Mutating a nanobody against a molybdenum cofactor biosynthesis protein F domain

The target is the molybdenum cofactor biosynthesis protein F N-terminal domain-containing protein of Crocinitomicaceae: MKHLLLILPLTLLLLACGQNKTETHTKYPDKLIGMELNYSYSGGNEYVNRFSEEGLTYQFRSGSKPDKWWGPNPYNYMLSDGNEHIISWHEKGNGDFVTLIINLEKKTVIGSALVHGKKVHFQKAKLHYFKKF

The binder starts as this nanobody: QVQLQESGGGLVQAGGSLRLSCTASGRISSIYNMGWFRQAPGKDREFVAAISGDGDFTDNAGSVKGRFTISRDNAKNTVYLQMNSLKPEDTAVYYCAAPSGFHLRNSDFYLYWGQGTQVTVSS

The target's site spans strands bearing Asn45, Tyr47, Tyr58, Phe60, Glu91, Val98, Val115 and Lys119, and loops bearing Gly43, Ser62 to Lys65, Trp70 and His116. The nanobody meets it through its three binding loops, CDR1 to CDR3. Numbering is sequential along each chain, with no antibody scheme. All structures and binding outcomes here are computer predictions, not measurements. Each step mutates the parent, meaning the best design so far.

Step 1. Problem: Are Ser100Glu and Phe109Ile, both in CDR3, predicted to hurt binding? Solution: Yes, predicted binding suffers greatly. In the parent, Ser100 makes a backbone hydrogen bond to target Asn45, and Phe109 rests against target Tyr58, Phe60 and Trp70. The variant has no reliable pose, so the added charge and the lost ring both remain suspects.

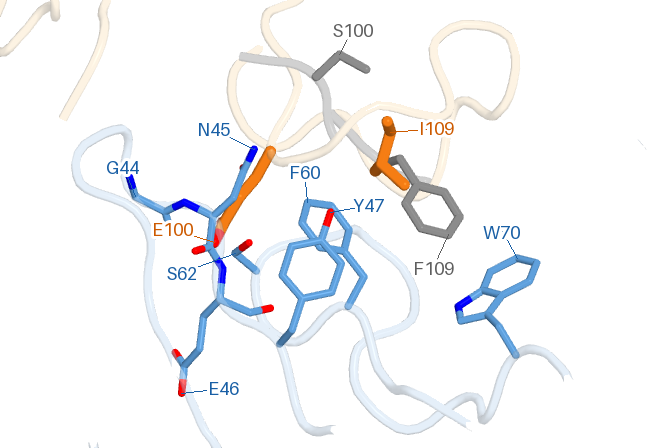
Ser100Glu and Phe109Ile laid onto the parent's pose, with old side chains gray, new ones orange, and target residues including Asn45, Phe60 and Trp70 blue. The close-ups each come from a single predicted structure, whose polar contacts are dashed; some don't hold up in repeat predictions, and the text doesn't count them.

Step 2. Problem: What are Asn106Leu and Asp108Asn in CDR3 likely to do to binding? Solution: Likely diminish it. Asn106 only grazes target Trp70, while Asp108 touches that ring, hydrogen-bonds to target Ser64 and forms a salt bridge with target Lys65. Neutral asparagine cannot form that bridge, but the variant's pose is uncertain and neither mutation is isolated.

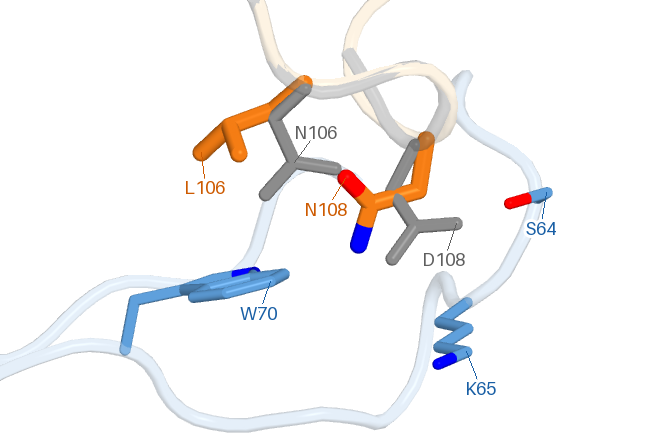
Asn106Leu and Asp108Asn laid onto the parent's pose near target Ser64, Lys65 and Trp70.

Step 3. Problem: Does the Phe109Gln, Leu111Ala variant represent an improvement? Solution: No, a predicted regression, with no dependable pose. Glutamine puts a polar group where Phe109 meets three target rings, and alanine shortens the CDR3 side chain lying against target Gly44 and Ser62. Either could cost packing.

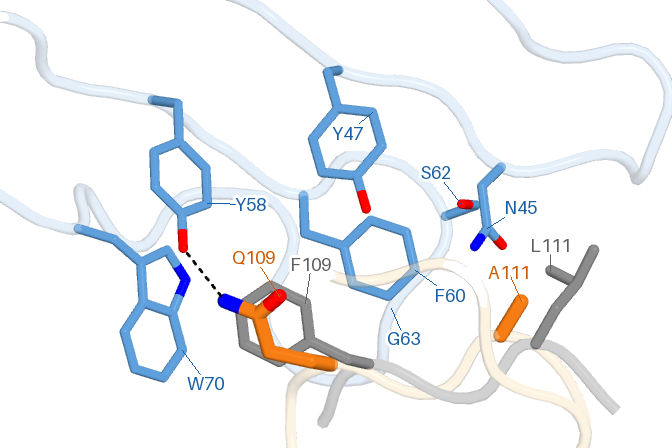
Phe109Gln and Leu111Ala near target Tyr58, Phe60, Ser62 and Trp70.

Step 4. Problem: Do Ile31Tyr in CDR1 and Leu111Ile weaken or strengthen the binder's grip? Solution: They strengthen it in the model, and the variant becomes the parent. Ile31 brushes target His121, whereas Tyr31 has no lasting contact. Ile111 keeps leucine's contacts with target Gly44 and Ser62 and adds Asn45 and Phe60. Binder Phe102 also trades target Ala113 for Tyr47 and Glu91. Isoleucine's branching may fit better at 111, though the pair shares the credit.

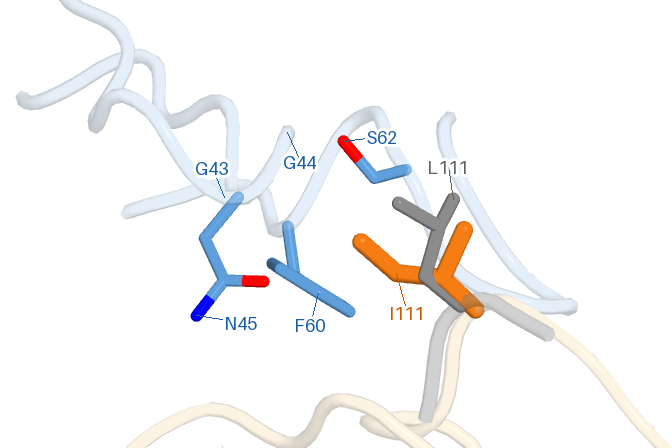
Leu111Ile beside target Gly44, Asn45, Phe60 and Ser62.

Step 5. Problem: What is the binding outcome of Tyr110Asn in CDR3? Solution: A large predicted reduction. Tyr110 only skims target Phe60, Ser62 and Gly63, yet the variant cannot be placed with confidence. Those contacts do not explain the loss; perhaps tyrosine supports the loop's shape.

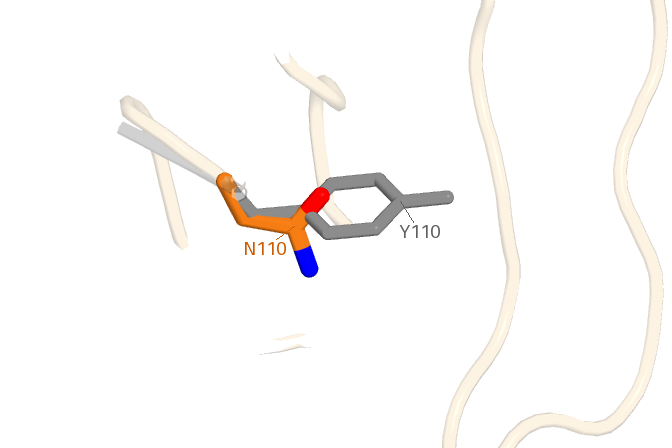
Tyr110Asn, with no target residue close enough to be drawn.

Step 6. Problem: Is Phe109Met predicted to hurt binding? Solution: Yes, predicted binding suffers badly. Methionine touches the same target residues, Tyr58, Phe60 and Trp70, so lost partners are not the explanation. This aromatic cluster probably favors a flat, rigid ring over a flexible hydrophobic chain.

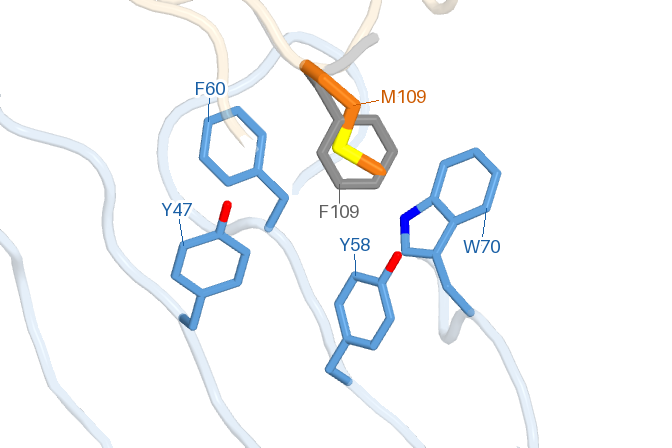
Phe109Met among target Tyr47, Tyr58, Phe60 and Trp70.

Step 7. Problem: What are Phe102Tyr and Phe109Lys likely to do? Solution: Likely diminish binding sharply. In CDR3, Phe102 lies against target Tyr47, Tyr58, Glu91, Asp96 and Val98, and tyrosine adds a hydroxyl there. Lysine replaces the ring at 109 with a charged chain. No trustworthy pose emerges, and since losing that ring is costly in step 6, Tyr102 cannot be judged.

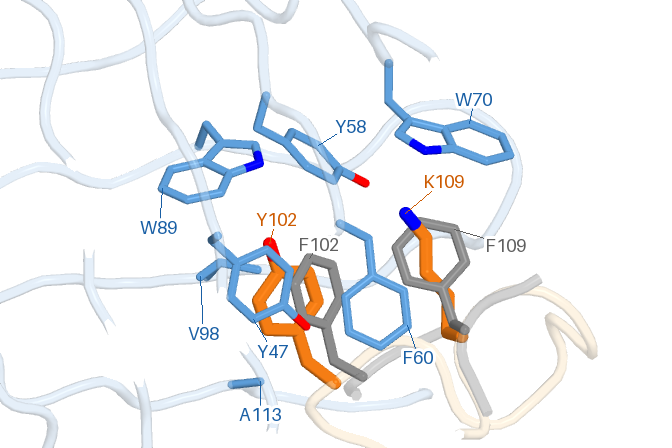
Phe102Tyr and Phe109Lys near target Tyr58, Phe60, Trp70 and Val98.

Step 8. Problem: Does Phe102Ile alone represent an improvement? Solution: No, predicted binding is about the same, and the parent stays. Isoleucine gives up target Tyr47 and Tyr58 but retains Glu91, Asp96 and Val98. Hydrophobic bulk seems sufficient here, even without a ring.

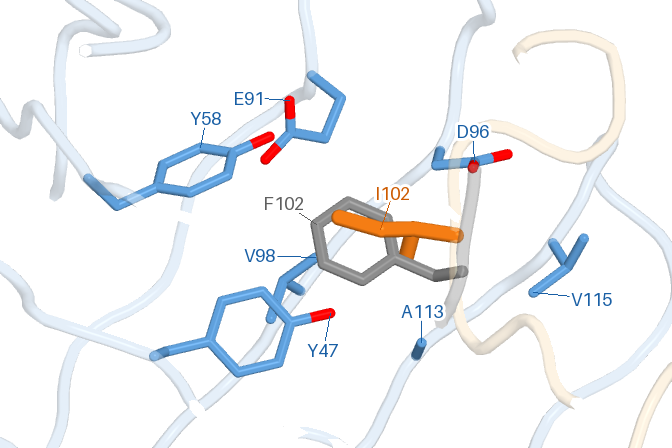
Phe102Ile near target Tyr58, Glu91, Asp96 and Val98.

Step 9. Problem: Do His103Tyr and Asn106Leu weaken or strengthen the grip? Solution: They weaken it greatly in the model, leaving the pose unresolved. In CDR3, His103 hydrogen-bonds to target Tyr58, Glu91 and Asn94, while Asn106 just reaches target Trp70. The larger tyrosine may not fit that polar network, but leucine could contribute to the loss too.

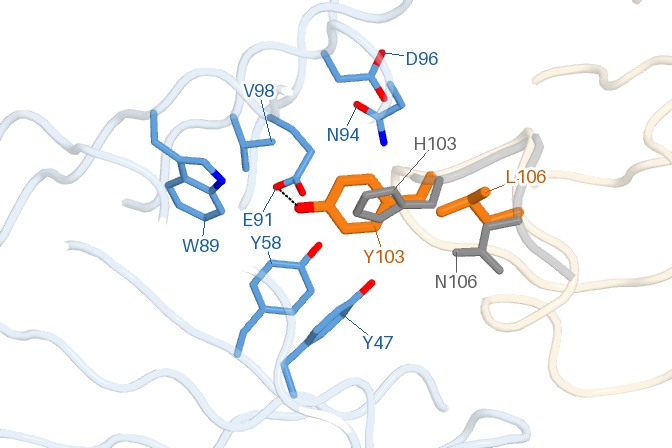
His103Tyr and Asn106Leu, with target Tyr58, Glu91, Asn94 and Asp96.

Step 10. Problem: What is the binding outcome of Tyr31Ile with Phe57Leu in CDR2? Solution: A predicted improvement, and this variant is the new parent. Position 31 regains its starting residue and has no stable contact either way. Leu57 keeps phenylalanine's contacts with target Val115, Lys118 and Lys119, but not His116. Leucine may suit valine and the lysines' hydrocarbon stems, though the contacts do not explain the gain or divide the credit.

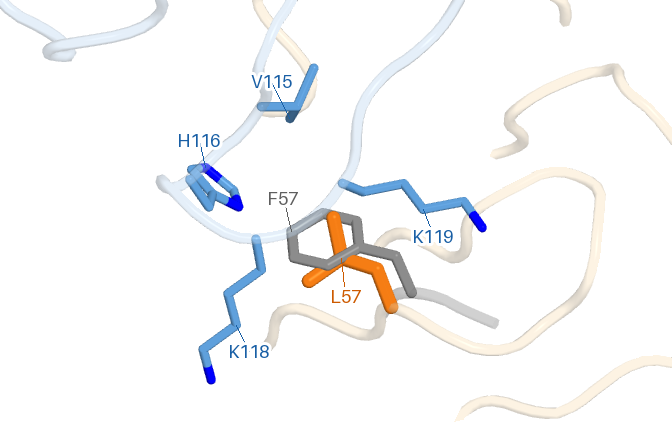
Phe57Leu beside target Val115, His116, Lys118 and Lys119.

Step 11. Problem: Are Ser100Ile and Tyr110Phe predicted to hurt binding? Solution: Yes, predicted binding suffers greatly, and no clear pose is found. Ser100 now lightly touches target Asn45, and Tyr110 skims target Phe60, Ser62 and Gly63. Both mutations remove a hydroxyl, and isoleucine adds bulk; either change might disturb CDR3.

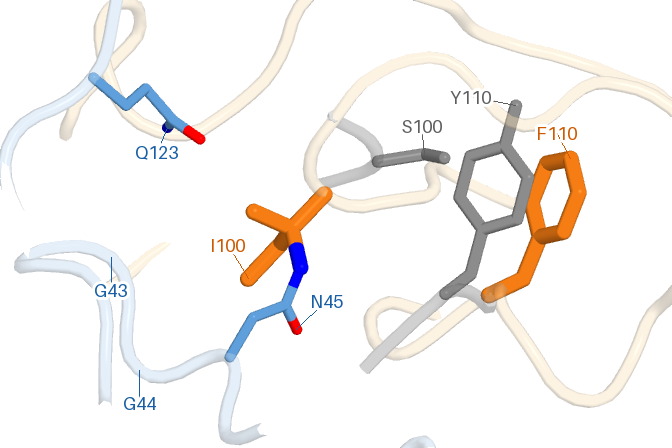
Ser100Ile and Tyr110Phe, with target Gly43, Gly44, Asn45 and Gln123.

Step 12. Problem: What is Asn106Leu likely to do by itself? Solution: Likely diminish binding. Leucine turns a glancing touch on target Trp70 into full contact, and binder Tyr32, Ser100 and Asp108 gain hydrogen bonds. However, binder His103 loses its backbone bond to target Asp96, and binder Leu104 leaves target Val115. The loop may shift unfavorably, which could also account for some of the losses in steps 2 and 9.

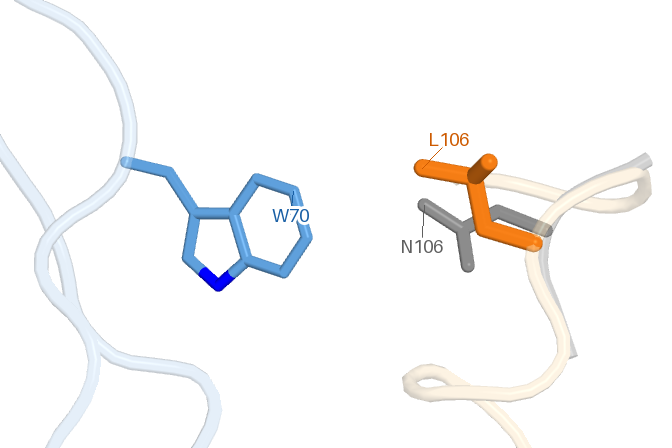
Asn106Leu beside target Trp70.

Step 13. Problem: Does Asp59Ile in CDR2 with Phe109Gly represent an improvement? Solution: No, a large predicted regression. Ile59 contacts target His116 just as aspartate does. Gly109 abandons the aromatic cluster and makes a backbone hydrogen bond to target Asn45, while binder Phe102 moves from target Tyr47 and Tyr58 to Tyr41. Given step 6, the missing ring is the likelier cause.

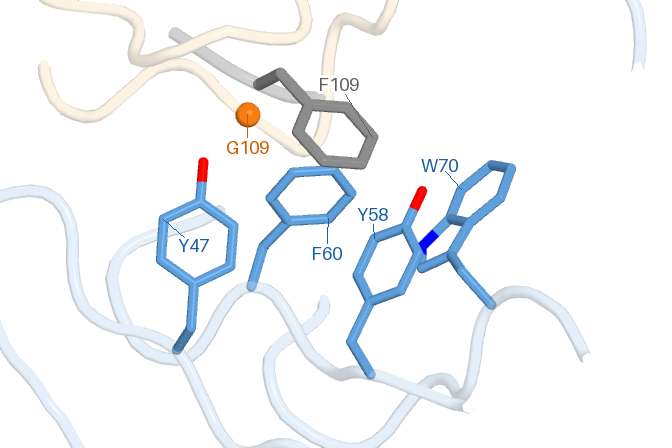
Phe109Gly near target Tyr47, Tyr58, Phe60 and Trp70.

Step 14. Problem: Do His103Met and Tyr112Gln, both in CDR3, weaken or strengthen the grip? Solution: They are predicted to weaken it. His103 hydrogen-bonds to target Tyr58, Glu91, Asn94 and Asp96; methionine merely brushes the first three. Gln112 loses tyrosine's faint contact with target Gly43, and binder Leu104 leaves target Val115. The lost polar network is a plausible cause, though untested alone.

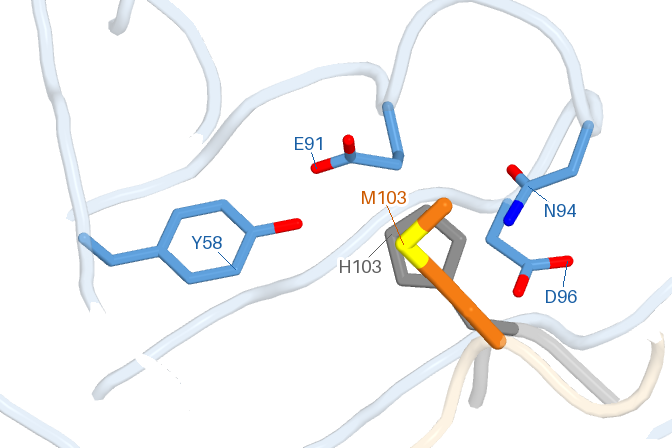
His103Met beside target Tyr58, Glu91, Asn94 and Asp96.

Step 15. Problem: What is the binding outcome of Pro99Gln in CDR3? Solution: A predicted improvement, carried forward as the parent. Proline grazes target Gly43 and Asn45, and glutamine has no persistent contact. Elsewhere, binder Tyr32 gains a hydrogen bond to the target's Gly43 backbone, binder Ser100 gains a backbone bond to target Asn45, and binder Ser52 meets target Lys119. Removing proline's backbone constraint may let the loop settle better.

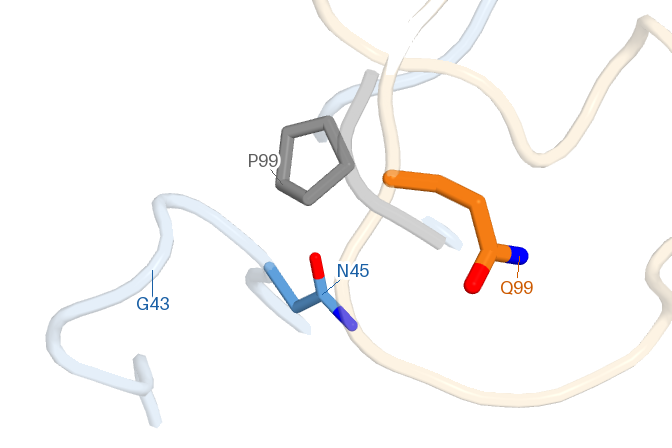
Pro99Gln near target Gly43 and Asn45.

Step 16. Problem: Are Leu57Gln and Phe109Met predicted to hurt binding? Solution: Yes, predicted binding suffers severely. Gln57 still touches target Lys118 and Lys119 and bonds to the latter's backbone, but loses Val115 and His116. Binder Ser52 leaves target Lys119. Met109 again keeps phenylalanine's three partners; since it is so costly alone in step 6, glutamine's share is unknown.

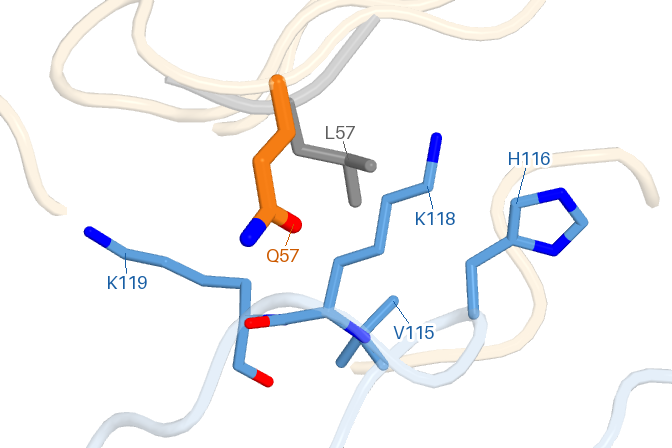
Leu57Gln beside target Val115, His116, Lys118 and Lys119.

The best design comes from step 15 and carries Phe57Leu, Pro99Gln and Leu111Ile. It has a confidently modelled interface and is predicted to bind far better than the start: QVQLQESGGGLVQAGGSLRLSCTASGRISSIYNMGWFRQAPGKDREFVAAISGDGDLTDNAGSVKGRFTISRDNAKNTVYLQMNSLKPEDTAVYYCAAQSGFHLRNSDFYIYWGQGTQVTVSS

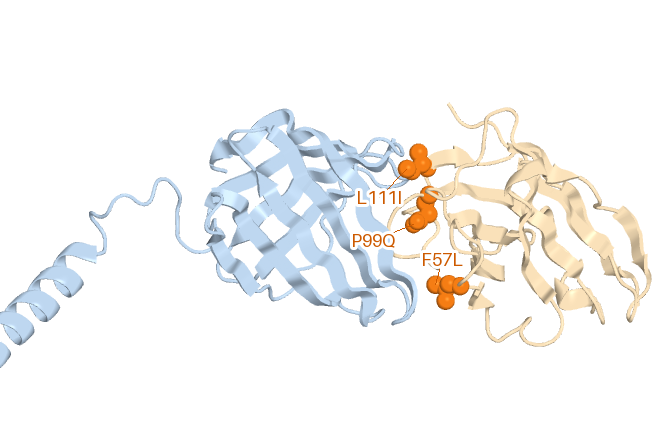
The whole final complex, with the target pale blue, the binder pale orange and side chains that differ from the start as orange spheres.

For this target, the predictions favor an interface carried mainly by CDR3. Most clearly, they favor phenylalanine at binder position 109, against target Tyr58, Phe60 and Trp70. Position 102 accepts either phenylalanine or isoleucine over target Val98, and glutamine beats proline at 99. With less certainty, since these were changed only in pairs, they favor small polar Ser100 by target Asn45, hydrogen-bonding His103 by target Glu91, acidic Asp108 by target Lys65, branched Ile111 by target Phe60, and aliphatic Leu57 by target Val115. Binder Asp54 also forms a salt bridge with target Lys119, but is never varied. The predictions argue against non-aromatic residues at 109, leucine at 106 and asparagine at 110, where Tyr110 seems to matter despite its light contact with the target.